# Fitting a Minibinder to a META Domain

The target was a META domain-containing protein from Paracoccaceae, possibly one domain of a longer chain. Its site combined strands and loops, with several arginines alongside hydrophobic and glycine-rich patches.

Target sequence: MTLRLAALAFALATLALPARADLAGEVPQVLRLQWSLAEVDGQPAGYPATFSLGDDGRISGQAPCNRYFGGVDGTLPDFRPTGLGATRMACDQLAQEQAYLTLLQGADRLTWSDCELHISGAGHFLVFRRPLD

Starting binder, 64 residues: EPEYDFEIEISPFESDGDDYYYVLIRLYDGDDEIEAAAAYLKDGDDLYYNIEEFKEELLELAEQ

In silico complex, binder last:
Amino acid sequence: MTLRLAALAFALATLALPARADLAGEVPQVLRLQWSLAEVDGQPAGYPATFSLGDDGRISGQAPCNRYFGGVDGTLPDFRPTGLGATRMACDQLAQEQAYLTLLQGADRLTWSDCELHISGAGHFLVFRRPLD
Amino acid sequence: EPEYDFEIEISPFESDGDDYYYVLIRLYDGDDEIEAAAAYLKDGDDLYYNIEEFKEELLELAEQ
């Protein structure tokens, strides 16, 4: 049993906290974009996938066959997906989809810039990109 | 109008000393299954919260 005490007393601006985007913190707006998978372990991705992190701290996206979604533990850049679920459509890229979701489930770090989002963990490294505006 | 209903199956199991739940959620419109999702949730994950989130995702897909 874990007690999560997110009780914030706002009587005064007495807390000078380093803000981290997490469960109750701000998630940077740029992470809500639909980031497209570009590379896996330094090689061009062989299949399509997308990733977004919403304001509620939840993951969503399109894997090769199915939509997927789940929660996240940690404070960015610490990042551990939890409770990943997916729809159950069949397609010819299911093996690639399982590989992608397995890589994502093994993540422990997320970093980003204006143009790239990096997810890494368990000896693997994912690069996502967005189109220019 | 759609007549949405959910069928939820929860199957506990143990793997490598950890307890898990396999969750299968089916969305019906009347007698027709129109969407479904599955997940493996660890013991300690909030089953109720995750199931409600999955229901919302399925409803969004159904309304596309």

Nothing was measured in a laboratory: structures and outcomes alike were computed.

The binder's third strand, including A36 and A38, made backbone hydrogen bonds with target R88 and A86, while its helix faced target R58, R67 and F69. Each new design was made from, and compared with, the best so far, called the working design.

## 1. Position 39

The predicted outcome of A to Q at position 39 was a loss of binding. This third-strand alanine had only grazed target L84 and G85. Glutamine hydrogen-bonded to the backbone of target G83, but the binder shifted and its A37 left target F69, which may have outweighed the new bond.

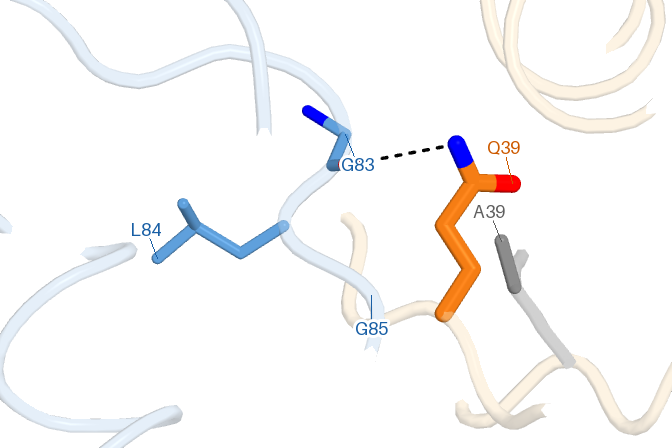
A to Q at position 39 beside target G83, L84 and G85, with the old side chain gray, the new one orange and target residues blue. Only one of the repeated predictions is pictured each time, with dashes for its possible hydrogen bonds; the description keeps to bonds found in a majority of the models.

## 2. Position 37

A to E at position 37 was likely a setback. Alanine had rested against target F69, whereas glutamate left no reliable model of the complex. A charge was probably ill suited to this nonpolar spot.

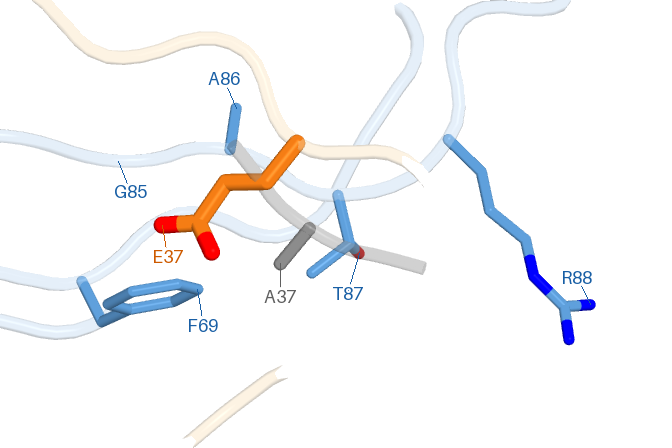
A to E at position 37 near target F69 and G85 to R88.

## 3. Positions 37 and 38

Under A to L at position 37 and A to D at position 38, predicted binding was far better. Leucine kept the contact with target F69 and also reached G85 and A86. Aspartate preserved the backbone bond to target A86 and added a salt bridge to R88. In the binder's helix, N50 and E57 engaged target R58 as E53 lost its salt bridge there. Fuller packing and charge pairing were both plausible causes, but could not be separated. This became the working design.

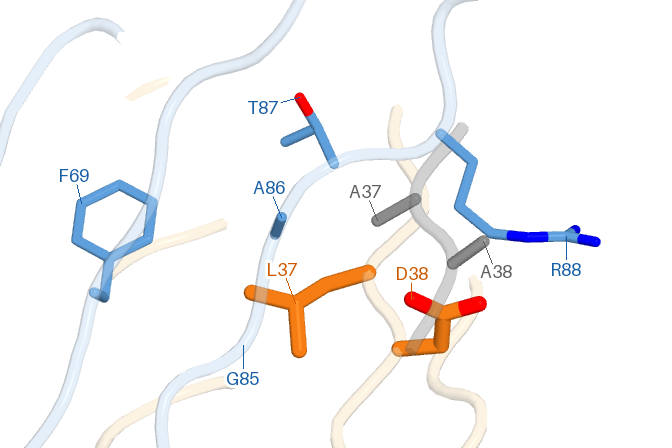
A to L at position 37 and A to D at position 38 with target F69, G85, A86 and R88.

## 4. Positions 53 and 54

Two helix mutations were made, E to Y at position 53 and F to N at position 54, and predicted binding declined steeply. Binder E53 had lain against target R58, and F54 against target F69 and G85. No dependable pose emerged. Losing the phenylalanine ring was a plausible cause, though tyrosine could have contributed.

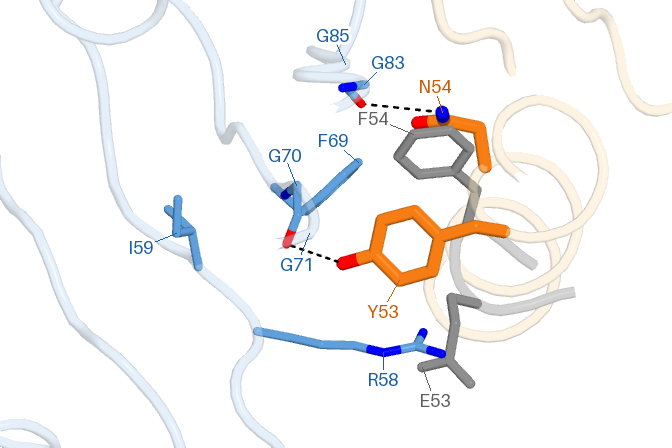
E to Y at position 53 and F to N at position 54 near target R58, F69 and G85.

## 5. Positions 37 and 44

L to F at position 37 with G to E at position 44 did essentially nothing to predicted binding. Phenylalanine kept leucine's contacts and added target T87, while binder F54 lost target G85, perhaps an even trade. Position 44, in a loop, made no lasting contact either way. The working design was retained.

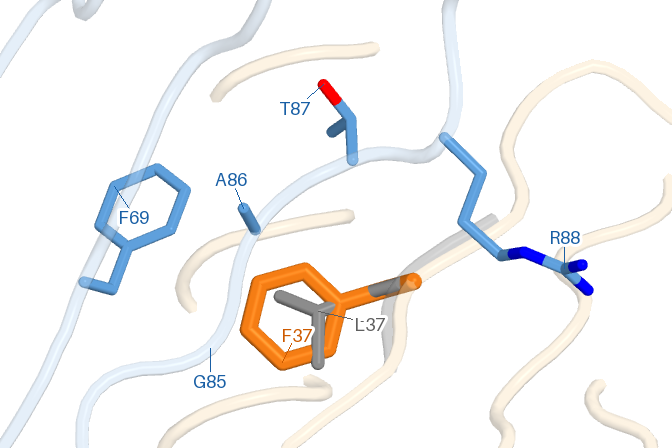
L to F at position 37 with target F69, G85, A86 and T87.

## 6. Position 57

For E to V at position 57, the computed consequence was a large loss. Valine still touched target F69 but could not keep glutamate's salt bridge to R58. Binder E53 took up that pairing, yet an acid at position 57 apparently still mattered.

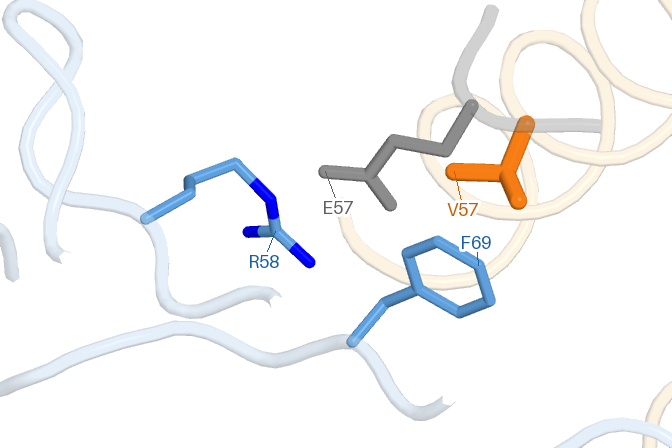
E to V at position 57 beside target R58 and F69.

## 7. Positions 36 and 54

The predicted outcome of A to P at position 36 with F to S at position 54 was a severe loss of binding. The binder could not be placed with confidence. Proline, which lacks a backbone NH, could have disturbed the strand beside target R88, while serine removed the ring lying on target F69 and G85. Either might have sufficed.

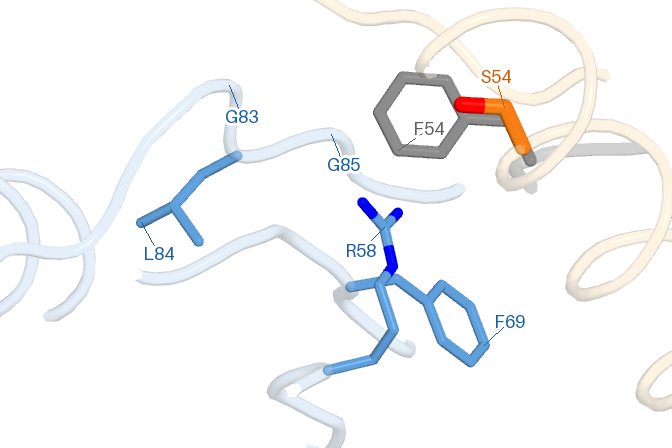
F to S at position 54, laid onto the earlier pose, near target F69 and G85.

## 8. Position 37

L to W at position 37 was likely a major setback. Leucine had fitted against target F69, G85 and A86, but tryptophan yielded no trustworthy pose. Since phenylalanine had been tolerated, the double ring probably exceeded the available room.

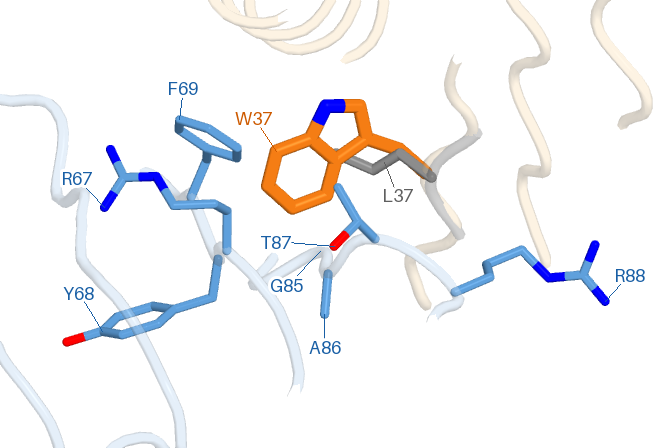
L to W at position 37, laid onto the earlier pose, near target F69, G85 and A86.

## 9. Positions 22 and 54

Under Y to M at position 22 and F to L at position 54, predicted binding was far worse. Second-strand Y22 had skimmed target R88, and methionine skimmed target Q98 instead as the binder moved. Leucine only brushed the target F69 and G85 that phenylalanine had covered. Hydrophobicity alone seemed insufficient there, though neither mutation was isolated.

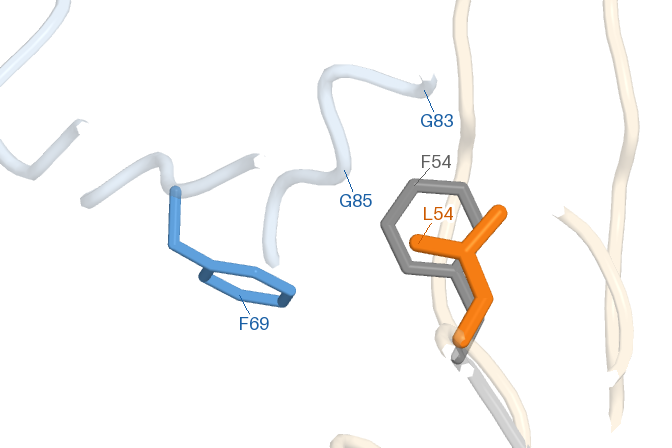
F to L at position 54 near target F69, G83 and G85, with the old binder laid onto the new pose.

## 10. Positions 46 and 50

D to V at position 46 and N to W at position 50 brought a sharp predicted decline. In the loop, valine kept target A19 but lost R20. In the helix, tryptophan exchanged asparagine's hydrogen bond to target R58 for packing on A21, G70 and G71, and the pose changed. The added packing apparently did not repay the lost contacts.

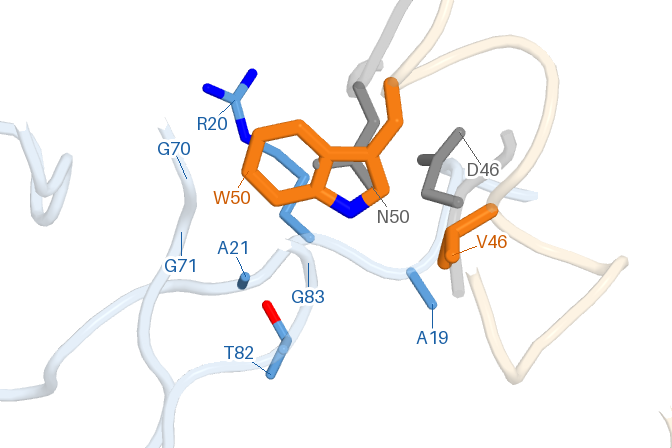
D to V at position 46 and N to W at position 50 with target A19, R20, A21, G70 and G71.

## 11. Position 45

D to E at position 45 did little to predicted binding. The loop aspartate had lightly touched target T82 and G83. The longer glutamate hydrogen-bonded to the backbone of target G83, with no evident benefit, and was not kept.

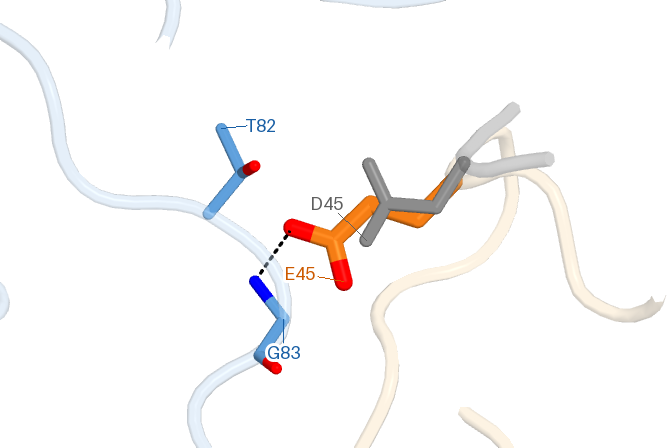
D to E at position 45 beside target T82 and G83.

## 12. Position 54

For F to W at position 54, the computed consequence was a gain. Tryptophan still covered target F69 and G85 and added a hydrogen bond to the F69 backbone, presumably through its ring NH. The binder shifted, so that its D45 formed a salt bridge with target R80 and packed on T82, despite nearing target D73. These additions apparently outweighed losses elsewhere, including binder L37's contact with target F69. This became the working design.

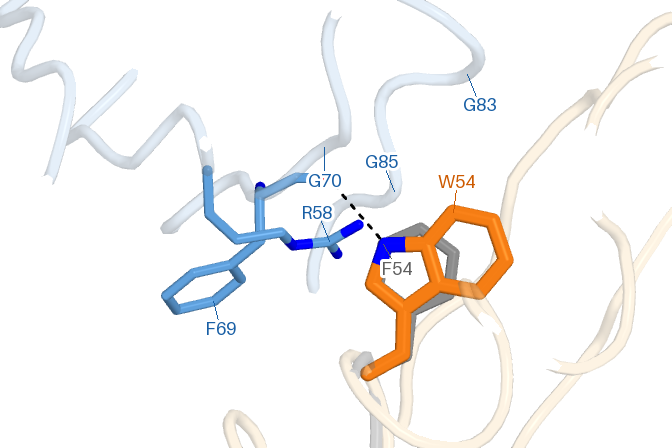
F to W at position 54 near target F69 and G85, with the old binder laid onto the new pose.

## 13. Position 45

The predicted outcome of D to E at position 45, now alongside binder W54, was a loss of binding. Glutamate gave up the salt bridge to target R80, and W54 came away from target F69 and G85. A previously neutral mutation had become costly, probably because aspartate now had a partner suited to its length.

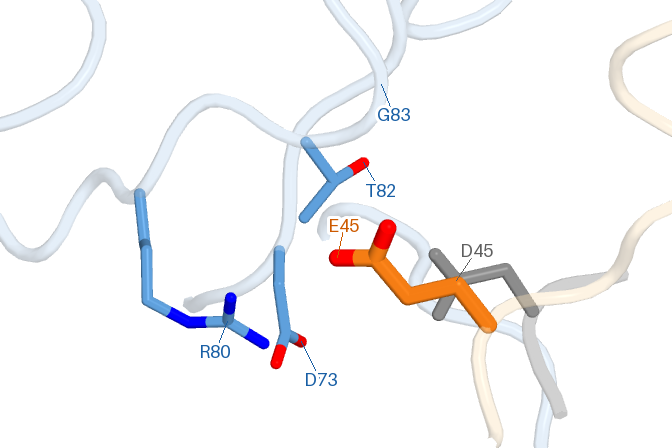
D to E at position 45 with target D73, R80, T82 and G83.

## 14. Positions 11 and 37

S to D at position 11 with L to E at position 37 was likely a large setback, leaving no well-defined complex. First-strand S11 had scarcely met target T2, whereas L37 had packed on target G85 and A86. Given design 2, glutamate was the likelier cause.

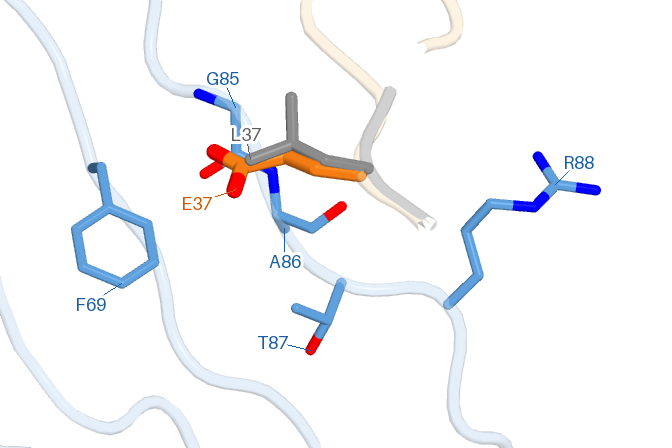
L to E at position 37, laid onto the earlier pose, near target F69, G85 and A86.

## 15. Positions 36 and 42

Under A to S at position 36 and K to P at position 42, predicted binding was worse. Serine hydrogen-bonded to target R88, which alanine had only grazed. Proline replaced a lysine with no persistent contact and brushed target T82. The binder shifted and its D45 lost target R80 and T82, possibly because proline distorted the strand preceding that loop.

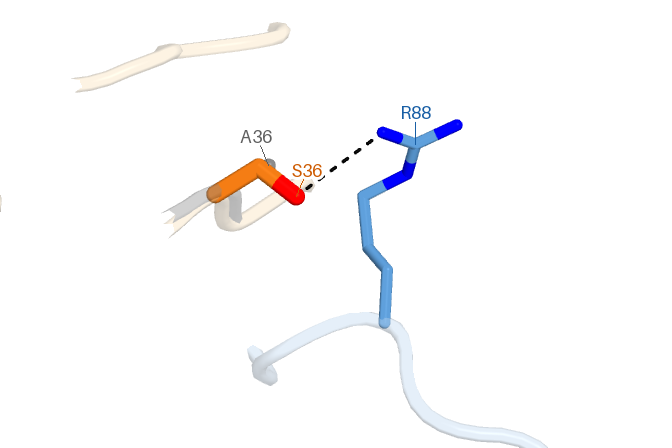
A to S at position 36 beside target R88.

## 16. Position 57

E to D at position 57 brought no real predicted change and was not kept. As with valine in design 6, contact with target F69 survived and the R58 salt bridge passed to binder E53. That bridge alone therefore could not explain valine's penalty. Retaining negative charge may have mattered, although the working design had also changed.

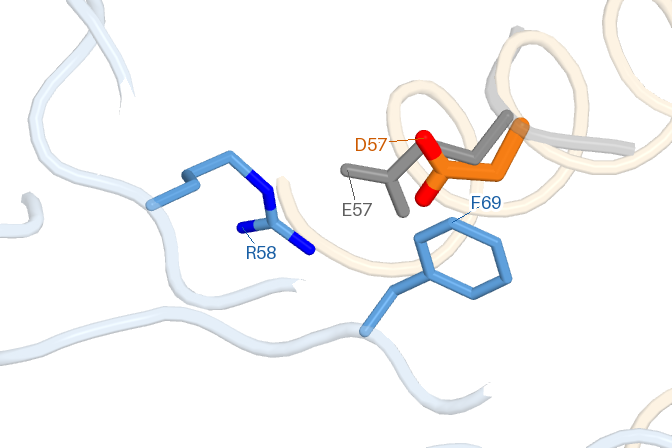
E to D at position 57 beside target R58 and F69.

## 17. Position 53

E to M at position 53 did essentially nothing to predicted binding. Methionine removed a like charge near target D56 and packed on R58 and G70. The pose shifted, and binder Y49 and E56 replaced N50 and E57 as polar partners of target R58, apparently an even exchange. The mutation was not kept.

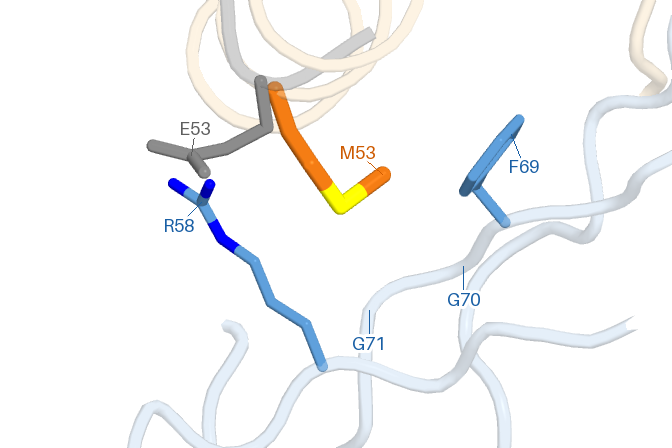
E to M at position 53 with target R58, F69, G70 and G71.

## What the predictions favored

Design 12 was the best overall, with a confidently modelled interface and far better predicted binding than the start. It carried A to L at position 37, A to D at position 38 and F to W at position 54.

Final binder: EPEYDFEIEISPFESDGDDYYYVLIRLYDGDDEIEALDAYLKDGDDLYYNIEEWKEELLELAEQ

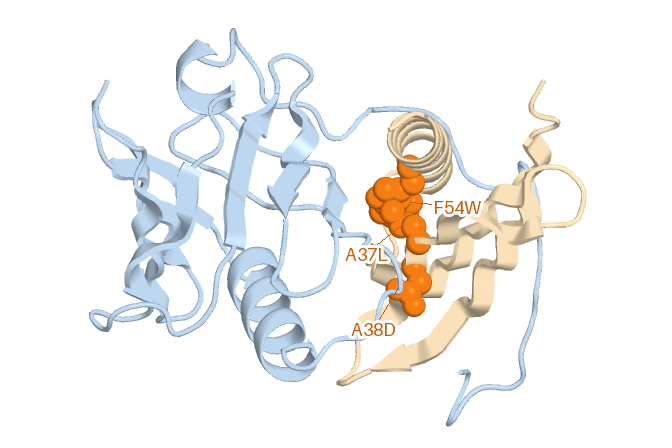
The final complex, with the target pale blue, the binder pale orange and side chains differing from the start as orange spheres.

The predictions favored a strand paired with target A86, bearing a moderately sized hydrophobic residue at binder position 37 and an aspartate at 38 facing target R88. In the helix, they favored an aromatic ring at 54, ideally tryptophan, over target F69 and G85, and an acid at 57. Target R58 accepted several arrangements of polar partners, and binder position 53 tolerated methionine. With tryptophan at 54, the loop did better with aspartate than glutamate at 45, opposite target R80.

They disfavored glutamate or tryptophan at binder position 37, glutamine at 39 and valine at 57. On evidence from paired mutations only, they also disfavored nonaromatic residues at 54, tryptophan at 50 and proline in the third strand. An added hydrogen bond was not enough when established contacts were lost with it.